Student: The target is bacterial holo-[acyl-carrier-protein] synthase: MSKIIGVGTDIVEVGRVLKSCEKHSFLNKYYTEAERELIKRRKSCAATNFAGKEAVAKAFGTGFLNCMPEDIEILRDEKGKPYVNLSEKAEKIVKEKGITKIHISLSDTDKLAMAYAVAEGD

The starting antibody Fv, with heavy (H:) and light (L:) chains each numbered sequentially, is: VH: EVQLVQSGAEVKKPGSSVKVSCKASGGALSKYTISWVRQAPGQGLEWMGVIITSLGILNYAQKFQGRVTITADESTSTAYMELSSLRSEDTAVYYCAREDLGDPEKVYWGQGTLVTVSS VL: NFMLTQPHSVSESPGKTVTISCTRSSGKIQAYWVQWYQQRPGSAPTTVIYEDSKRPSGVPDRFSGSIDSSSNSASLTISGLKTEDEADYYCQSGGTGNQYGVFGGGTKLTVL

Modelled complex:
Amino acid sequence: MSKIIGVGTDIVEVGRVLKSCEKHSFLNKYYTEAERELIKRRKSCAATNFAGKEAVAKAFGTGFLNCMPEDIEILRDEKGKPYVNLSEKAEKIVKEKGITKIHISLSDTDKLAMAYAVAEGD
Amino acid sequence: EVQLVQSGAEVKKPGSSVKVSCKASGGALSKYTISWVRQAPGQGLEWMGVIITSLGILNYAQKFQGRVTITADESTSTAYMELSSLRSEDTAVYYCAREDLGDPEKVYWGQGTLVTVSS
Amino acid sequence: NFMLTQPHSVSESPGKTVTISCTRSSGKIQAYWVQWYQQRPGSAPTTVIYEDSKRPSGVPDRFSGSIDSSSNSASLTISGLKTEDEADYYCQSGGTGNQYGVFGGGTKLTVL
């Protein structure tokens, strides 16, 4: 029977994130290559992925103390559903905390982006 | 400057297949987005699909799902588009287009390959 | 699935200004980047606007792009029209998956 190990949520201003993305240094540091390709086609994903990374880090219970935003990659499947890929560094955190699955939900308006993350364990 | 050289024009019969090549000079395909776009005579541009080998991305427009196959050969820096079960309405110029990952500023287009489907 | 609708043709005199619209049928136009391509007869397309309003190097500043969220549309504006601007113009926008790079139907610009 699975159990909830942690939850996290985050809300960010879309305009603030998009303005930060105008700087190549921010964009390249905060997002993976795959995420930057996603954002190249759908700019709102910059804001929802930003919120998503924050939410996932909160669900770990550590924030970004032990990993960086690029360690938490958020992509979309062929039907547009968000999913999380973790770097080798973040996978170690997940394993140590007994987390076996991460669920994520993203939403946005013209002005706000929101994410909700649930870390599930066995 | 990067050049994309496509294979030459082809005349095909209905029901057959065509495979168009797109060779990139001066670089590995793994760092690029390769899209295929066609244009029937007197018509607009129609996106067919995309391949990004380094990210494991391969997507087709729904209209072509089941008939189109896009592949890449890194050793020859060549991308391919194969369209099967050809019909007369598949007569078009087929373009490959290349852009850097995460950078939409410069899109390099091949010269186009005319495929004519006729009896 | 969504469509991008452009006028079939527009015309205007040299020196004047023309605006070409691109209306998105579903989903919010401002949630995606919009590119604009120019295609002259017998040639492959070239980019004139990327990321809604940015110009590649070599594209004159008389080309501009904009987004109008209230009409769910993008616009390409060409001021100081020249006869060399006569071409077909396509907007492109998209998302992920099988809608990676949807094109508008295209607009034939005639400079009279």

Tutor: All structures and binding changes here are computed predictions, not measurements.

Student: Can I order H:I52->W with H:G102->P without expecting to lose binding?

Tutor: No, predicted binding drops sharply. In the parent, the best design so far, H:I52 in CDR-H2 rests against target E37, and the backbone of H:G102 in CDR-H3 hydrogen-bonds to the same glutamate. The mutant cannot be placed reliably on the target. Tryptophan may crowd the site and proline may distort the loop, but their effects cannot be separated.

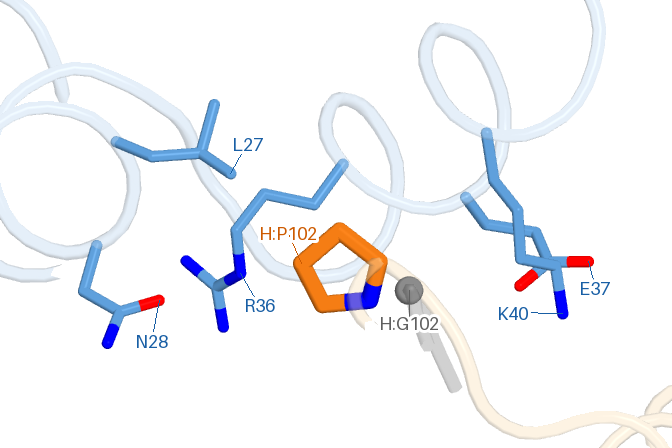
H:G102->P laid onto the parent's pose near target R36, E37 and K40, with the old residue gray, the new one orange and the target's residues blue. Throughout, dashed lines are the polar contacts of just the one model drawn; the description keeps to bonds found in a majority of the models.

Student: Claim: the mutant with H:K31->V and L:Q92->D is predicted to bind about as well as the parent. True or false?

Tutor: False; it is predicted to bind far worse, with no dependable pose. H:K31 in CDR-H1 has no consistent target contact in the parent, and L:Q92 in CDR-L3 only grazes target R41, so the contacts do not explain the loss.

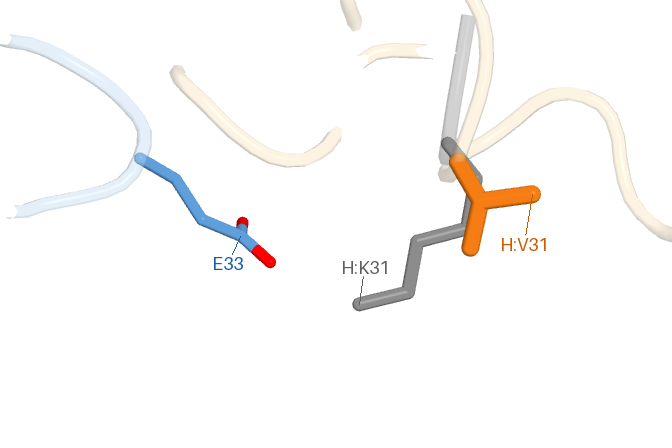
H:K31->V, shown with target E33.

Student: Consider H:K31->E with L:A31->M. Does the pair raise, lower or preserve predicted binding?

Tutor: It lowers it greatly, and the modelled pose becomes uncertain. L:A31 in CDR-L1 normally forms backbone-to-backbone hydrogen bonds with target K43 and S44. A longer side chain might disturb that close approach, although the charge reversal at H:31 could also contribute.

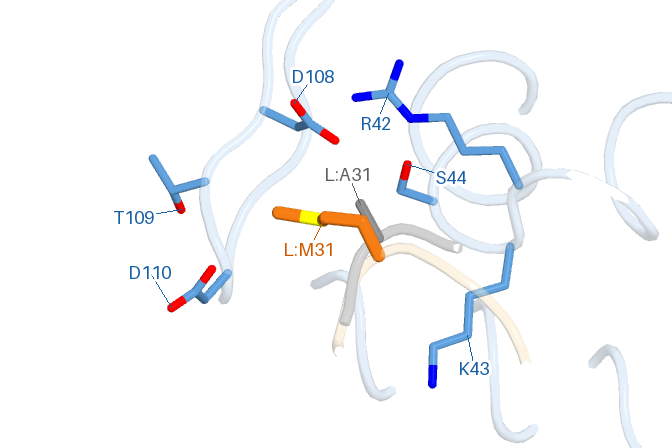
L:A31->M, shown with target R42, K43, S44 and D110.

Student: Does L:Y100->A improve predicted binding?

Tutor: No, predicted binding is far worse. This CDR-L3 tyrosine hydrogen-bonds to target E37 and lies against target R41. Alanine has neither the hydroxyl nor the ring, and no convincing complex emerges. As this is a lone mutation, the tyrosine side chain appears important, though which part matters is unclear.

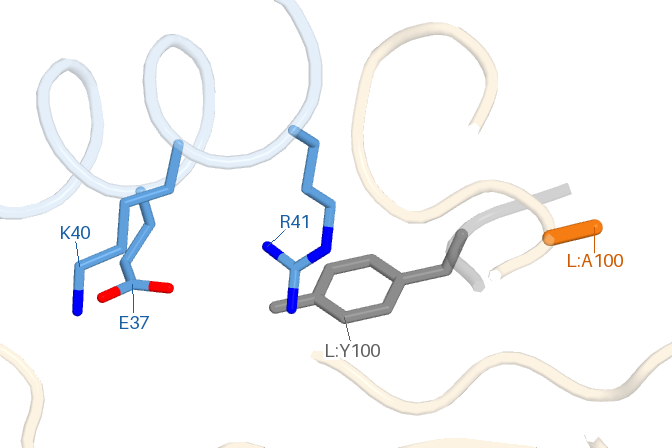
L:Y100->A, shown with target E37, K40 and R41.

Student: Does L:A31->I with L:Y32->P undermine what the parent already does well?

Tutor: Yes, predicted binding suffers badly, and the antibody has no clear placement. In the parent, L:A31 pairs with the backbone of target K43 and S44 while L:Y32 leans on target R42. Branched isoleucine and rigid proline could each reshape this stretch of CDR-L1, and proline also removes the aromatic surface.

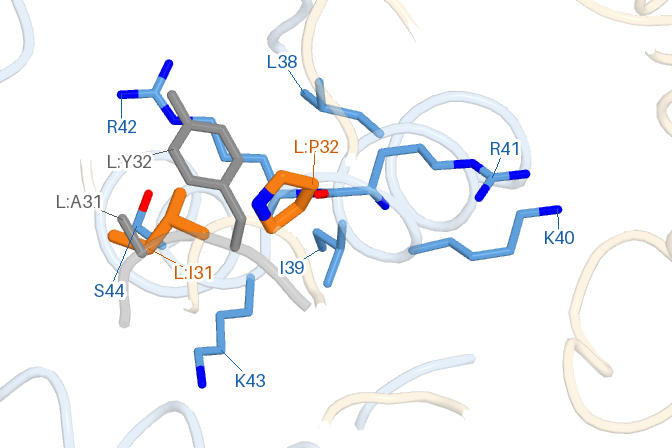
L:A31->I and L:Y32->P laid onto the parent's pose beside target residues L38 through S44.

Student: Can I order H:L101->G without expecting to lose binding?

Tutor: No, binding is predicted to drop. H:L101 in CDR-H3 only brushes target E33, E37 and K40, yet with glycine the pose is no longer trustworthy. Such light contacts explain little; perhaps a second glycine beside H:G102 leaves the loop too flexible.

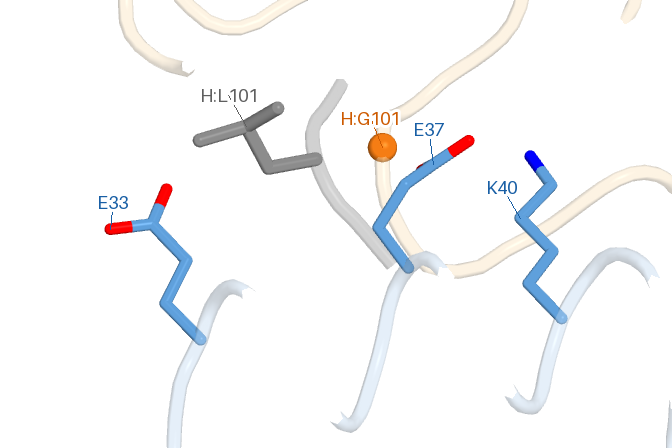
H:L101->G, shown with target E33, E37 and K40.

Student: Claim: the L:A31->W mutant and the parent have about equal predicted binding. True or false?

Tutor: False; the mutant is predicted to bind far worse and finds no settled pose. This time L:31 changes alone. Alanine engages target K43 and S44 through its backbone, so a plausible reading is that the large indole hinders the two main chains from meeting.

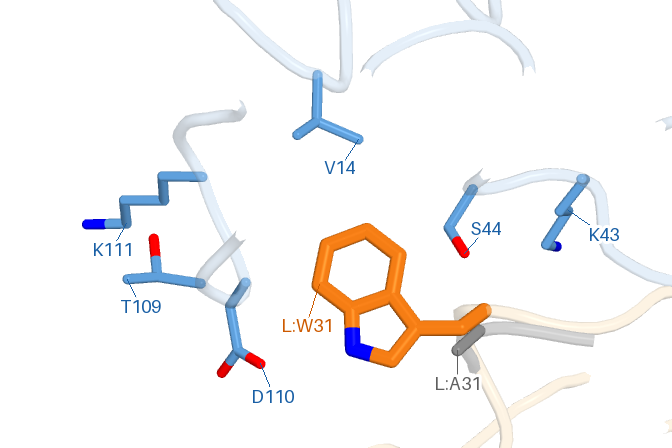
L:A31->W, shown with target K43, S44, T109 and D110.

Student: Consider H:G102->D. Does it raise, lower or preserve predicted binding?

Tutor: It raises predicted binding, and this mutant becomes the parent. Glycine's backbone bond to target E37 goes, and the aspartate only skims target H24 and N28. Elsewhere, H:S54 gains a hydrogen bond to target E33, and H:L101 settles against target E37 and K40. Lost are the hydrogen bonds from H:T33 to target E37 and from the H:D100 backbone to target K40, along with the salt bridge from H:E99 to target R41. The benefit may come from this rearrangement, since aspartate's own contacts here do not account for it.

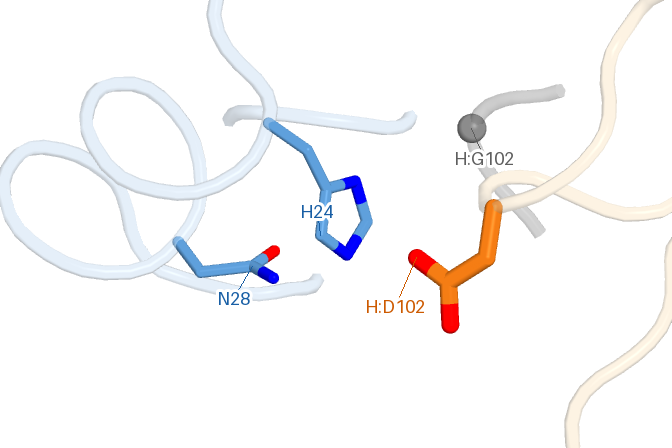
H:G102->D near target H24 and N28, with the earlier binder laid onto the mutant's pose.

Student: Does L:K28->R with L:Q30->S improve predicted binding?

Tutor: Yes, predicted binding improves, and both CDR-L1 mutations are carried forward. Lysine forms a salt bridge with target D110 alone, whereas arginine bridges target D108 and D110 and rests on T109 between them. Its broad guanidinium group suits a pair of nearby carboxylates. Serine keeps glutamine's backbone hydrogen bond to target K43 and its hydrogen bond to target D110, and framework L:S69 now bonds to that aspartate too. Either mutation, or both, could supply the gain.

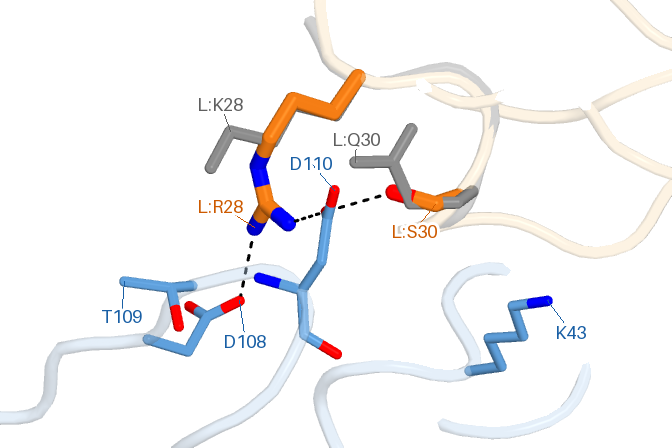
L:K28->R and L:Q30->S, shown with target K43, D108, T109 and D110.

Student: Does H:L55->F with L:Y100->F undermine what the parent does well?

Tutor: Yes, predicted binding falls steeply. At H:55 in CDR-H2, phenylalanine covers target E33, A34 and E37 as leucine does. At L:100, it stays against target R41 but loses both the hydrogen bond and the packing with target E37. H:S54 also lets go of target E33, and H:I57 of target E37. The fit along this helix seems to loosen, whether from added bulk, the missing hydroxyl or both.

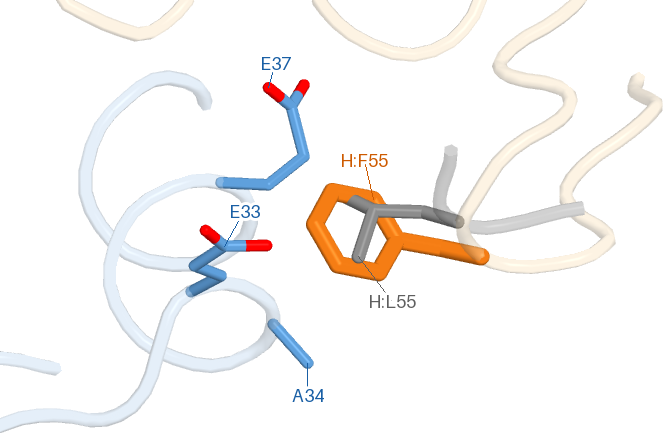
H:L55->F, shown with target E33, A34 and E37.

Student: Can I order L:S30->D with L:Y32->M and expect to keep binding?

Tutor: No, a large drop is predicted, with no reliable pose. L:S30 hydrogen-bonds to target D110, so aspartate there would probably face a like charge. Methionine also lacks the flat ring that L:Y32 lays against target R42. Either could be responsible.

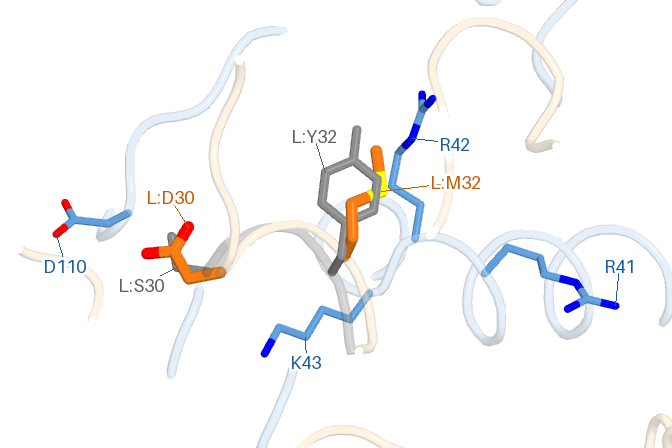
L:S30->D and L:Y32->M, shown with target R41, R42, K43 and D110.

Student: Claim: H:T33->D with L:G95->Q leaves predicted binding about the same. True or false?

Tutor: False; the mutant is predicted to bind worse. H:T33 in CDR-H1 hardly reaches target K40. Aspartate makes salt bridges with target K40 and R41 but also sits close to target E37, where repulsion may outweigh them. L:95 in CDR-L3 only grazes target R41 before and after, though losing glycine could still affect that loop.

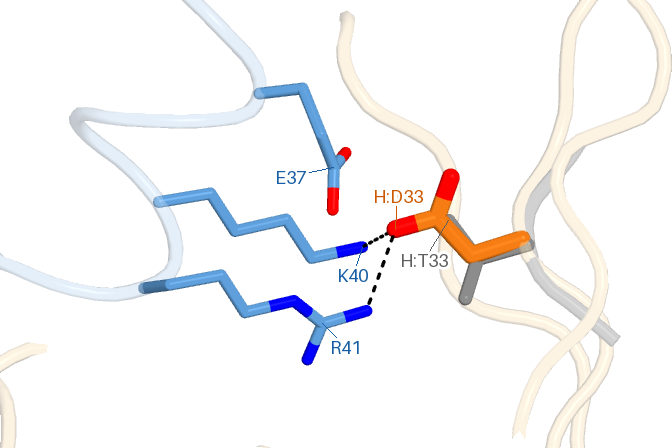
H:T33->D, shown with target E37, K40 and R41.

Student: Consider H:D102->S with L:Y100->G. Is predicted binding raised, lowered or preserved?

Tutor: Predicted binding is lowered. In the current parent, H:D102 forms a salt bridge with target R36; serine gives that up and merely brushes target H24. Glycine at L:100 loses tyrosine's hold on target E37 and scarcely meets target R41. H:T33 regains its hydrogen bond to target E37, while L:S69 loses its bond to target D110. Both mutations remove contacts, so neither can be singled out.

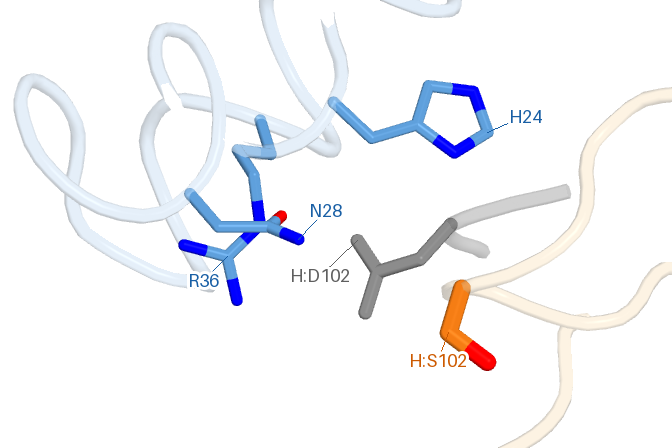
H:D102->S, shown with target H24, N28 and R36.

Student: Does H:E99->R with L:Y32->R improve predicted binding?

Tutor: No, it makes predicted binding far worse and leaves the pose unresolved. H:E99 in CDR-H3 lies against target K40 and forms a salt bridge with it, while L:Y32 contacts target R42. Both mutations put positive charge opposite this basic stretch, so repulsion is a reasonable inference.

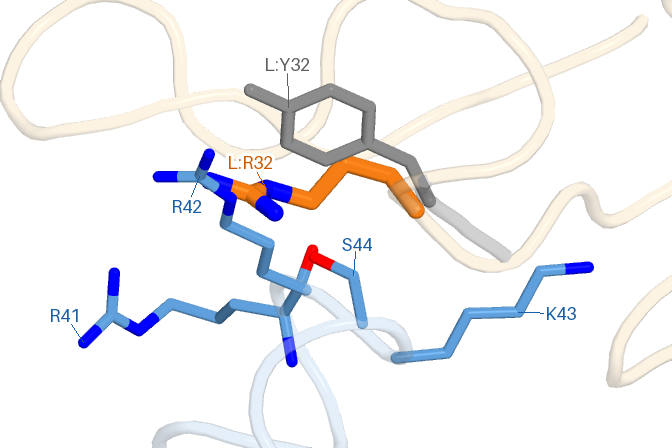
L:Y32->R laid onto the parent's pose near target R41, R42, K43 and S44.

Student: Does H:L101->I with L:G94->S undermine what the parent does well?

Tutor: No, it builds on it: predicted binding improves, and this mutant becomes the parent. Leucine at H:101 sits against target E33 and E37, whereas isoleucine sits against target R36 and E37. In CDR-L3, serine presses on target R41, which glycine hardly reaches. Either change may give a closer fit. L:Y100 loses its hydrogen bond and packing with target E37, so those contacts appear dispensable in this design.

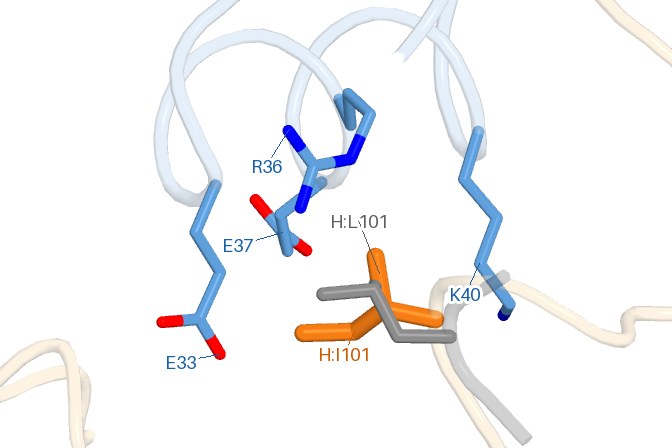
H:L101->I, shown with target E33, R36, E37 and K40.

Student: Can I order H:D102->Y with L:A31->H without expecting to lose binding?

Tutor: No, binding is expected to drop. Tyrosine trades the salt bridge with target R36 for packing on target E33 and R36 and a hydrogen bond to that glutamate. Histidine keeps the backbone bonds to target K43 and S44 and adds packing on the serine, so a larger residue can fit at L:31. H:D100, H:I101 and H:P104 gain contacts with target K40, but H:S54 loses target E33, H:I101 loses target R36, and L:R28 loses target D108. The lost salt bridges may matter more than the added contacts.

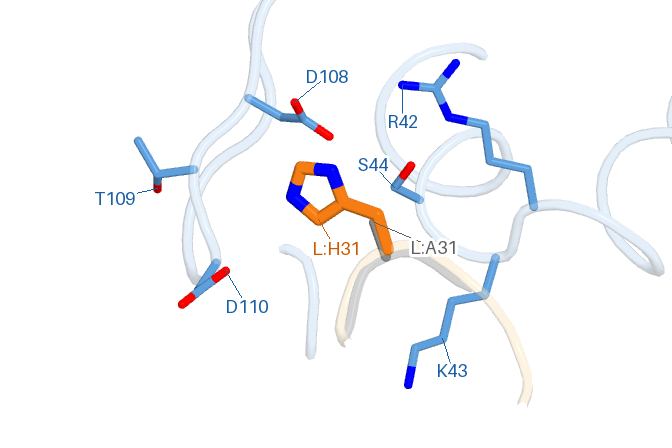
L:A31->H, shown with target K43, S44, D108 and D110.

Student: Claim: the mutant with L:W33->D and L:S94->D matches the parent in predicted binding. True or false?

Tutor: False; it is predicted to bind far worse, in a different pose. Framework L:W33 hydrogen-bonds to the backbone of target I39 and lies across target K40 and K43, while L:S94 meets target R41. In the mutant, L:D33 instead contacts target S25 through packing and a backbone hydrogen bond, and L:D94 just grazes target K29. Opposite charge alone apparently cannot replace the original fit.

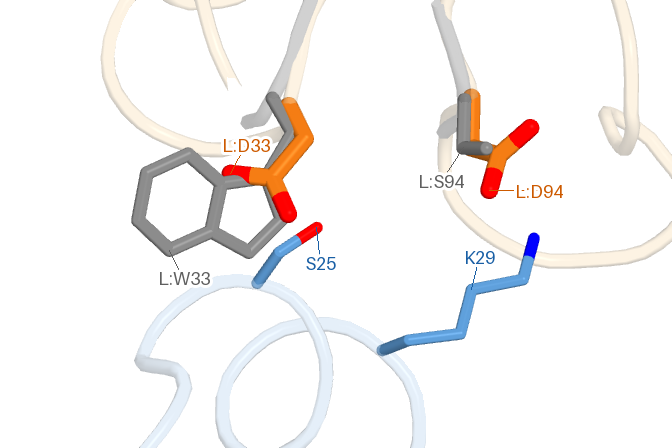
L:W33->D and L:S94->D near target S25 and K29, with the earlier binder laid onto the mutant's pose.

Student: Which design ranks best overall?

Tutor: The one carrying H:L101->I, H:G102->D, L:K28->R, L:Q30->S and L:G94->S. Its interface is modelled with confidence, and it is predicted to bind far better than the start. Its sequence is: VH: EVQLVQSGAEVKKPGSSVKVSCKASGGALSKYTISWVRQAPGQGLEWMGVIITSLGILNYAQKFQGRVTITADESTSTAYMELSSLRSEDTAVYYCAREDIDDPEKVYWGQGTLVTVSS VL: NFMLTQPHSVSESPGKTVTISCTRSSGRISAYWVQWYQQRPGSAPTTVIYEDSKRPSGVPDRFSGSIDSSSNSASLTISGLKTEDEADYYCQSSGTGNQYGVFGGGTKLTVL

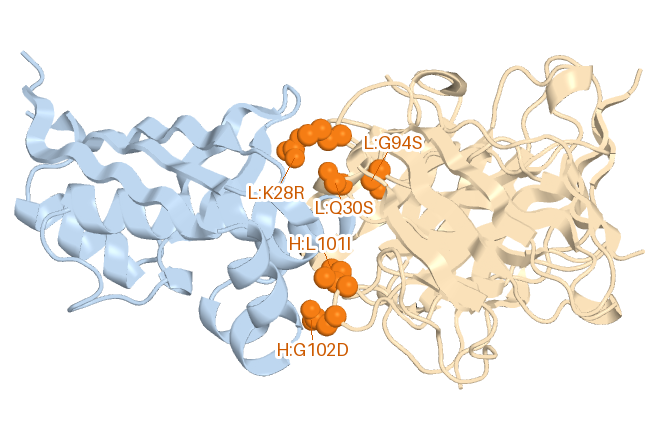
The whole final complex, with the target pale blue, the binder pale orange and the side chains that differ from the start as orange spheres.

Student: What does this target want from a binder?

Tutor: The predictions favor charges matched to each patch: H:D102 opposite target R36, H:E99 opposite target K40, L:D52 opposite target K43, and L:R28 across target D108 and D110. Neutral L:S30 and L:S69 add hydrogen bonds to target D110.

Along the target helix from E33 to E37, they favor aliphatic packing from H:I52, H:L55, H:I57 and H:I101, with a hydrogen bond from H:S54. Against target K40 through K43, they favor the aromatic faces of L:Y32, L:W33 and L:Y100, alongside small L:S94. Alanine at L:31 suits the backbone pairing with target K43 and S44.

They disfavor tryptophan at L:31, alanine at L:100 and glycine at H:101. With less certainty, because the mutations come in pairs, they also argue against new prolines in the contact loops, extra bulk in CDR-H2, positive charge facing the basic stretch, and acids beside target E37 or D110.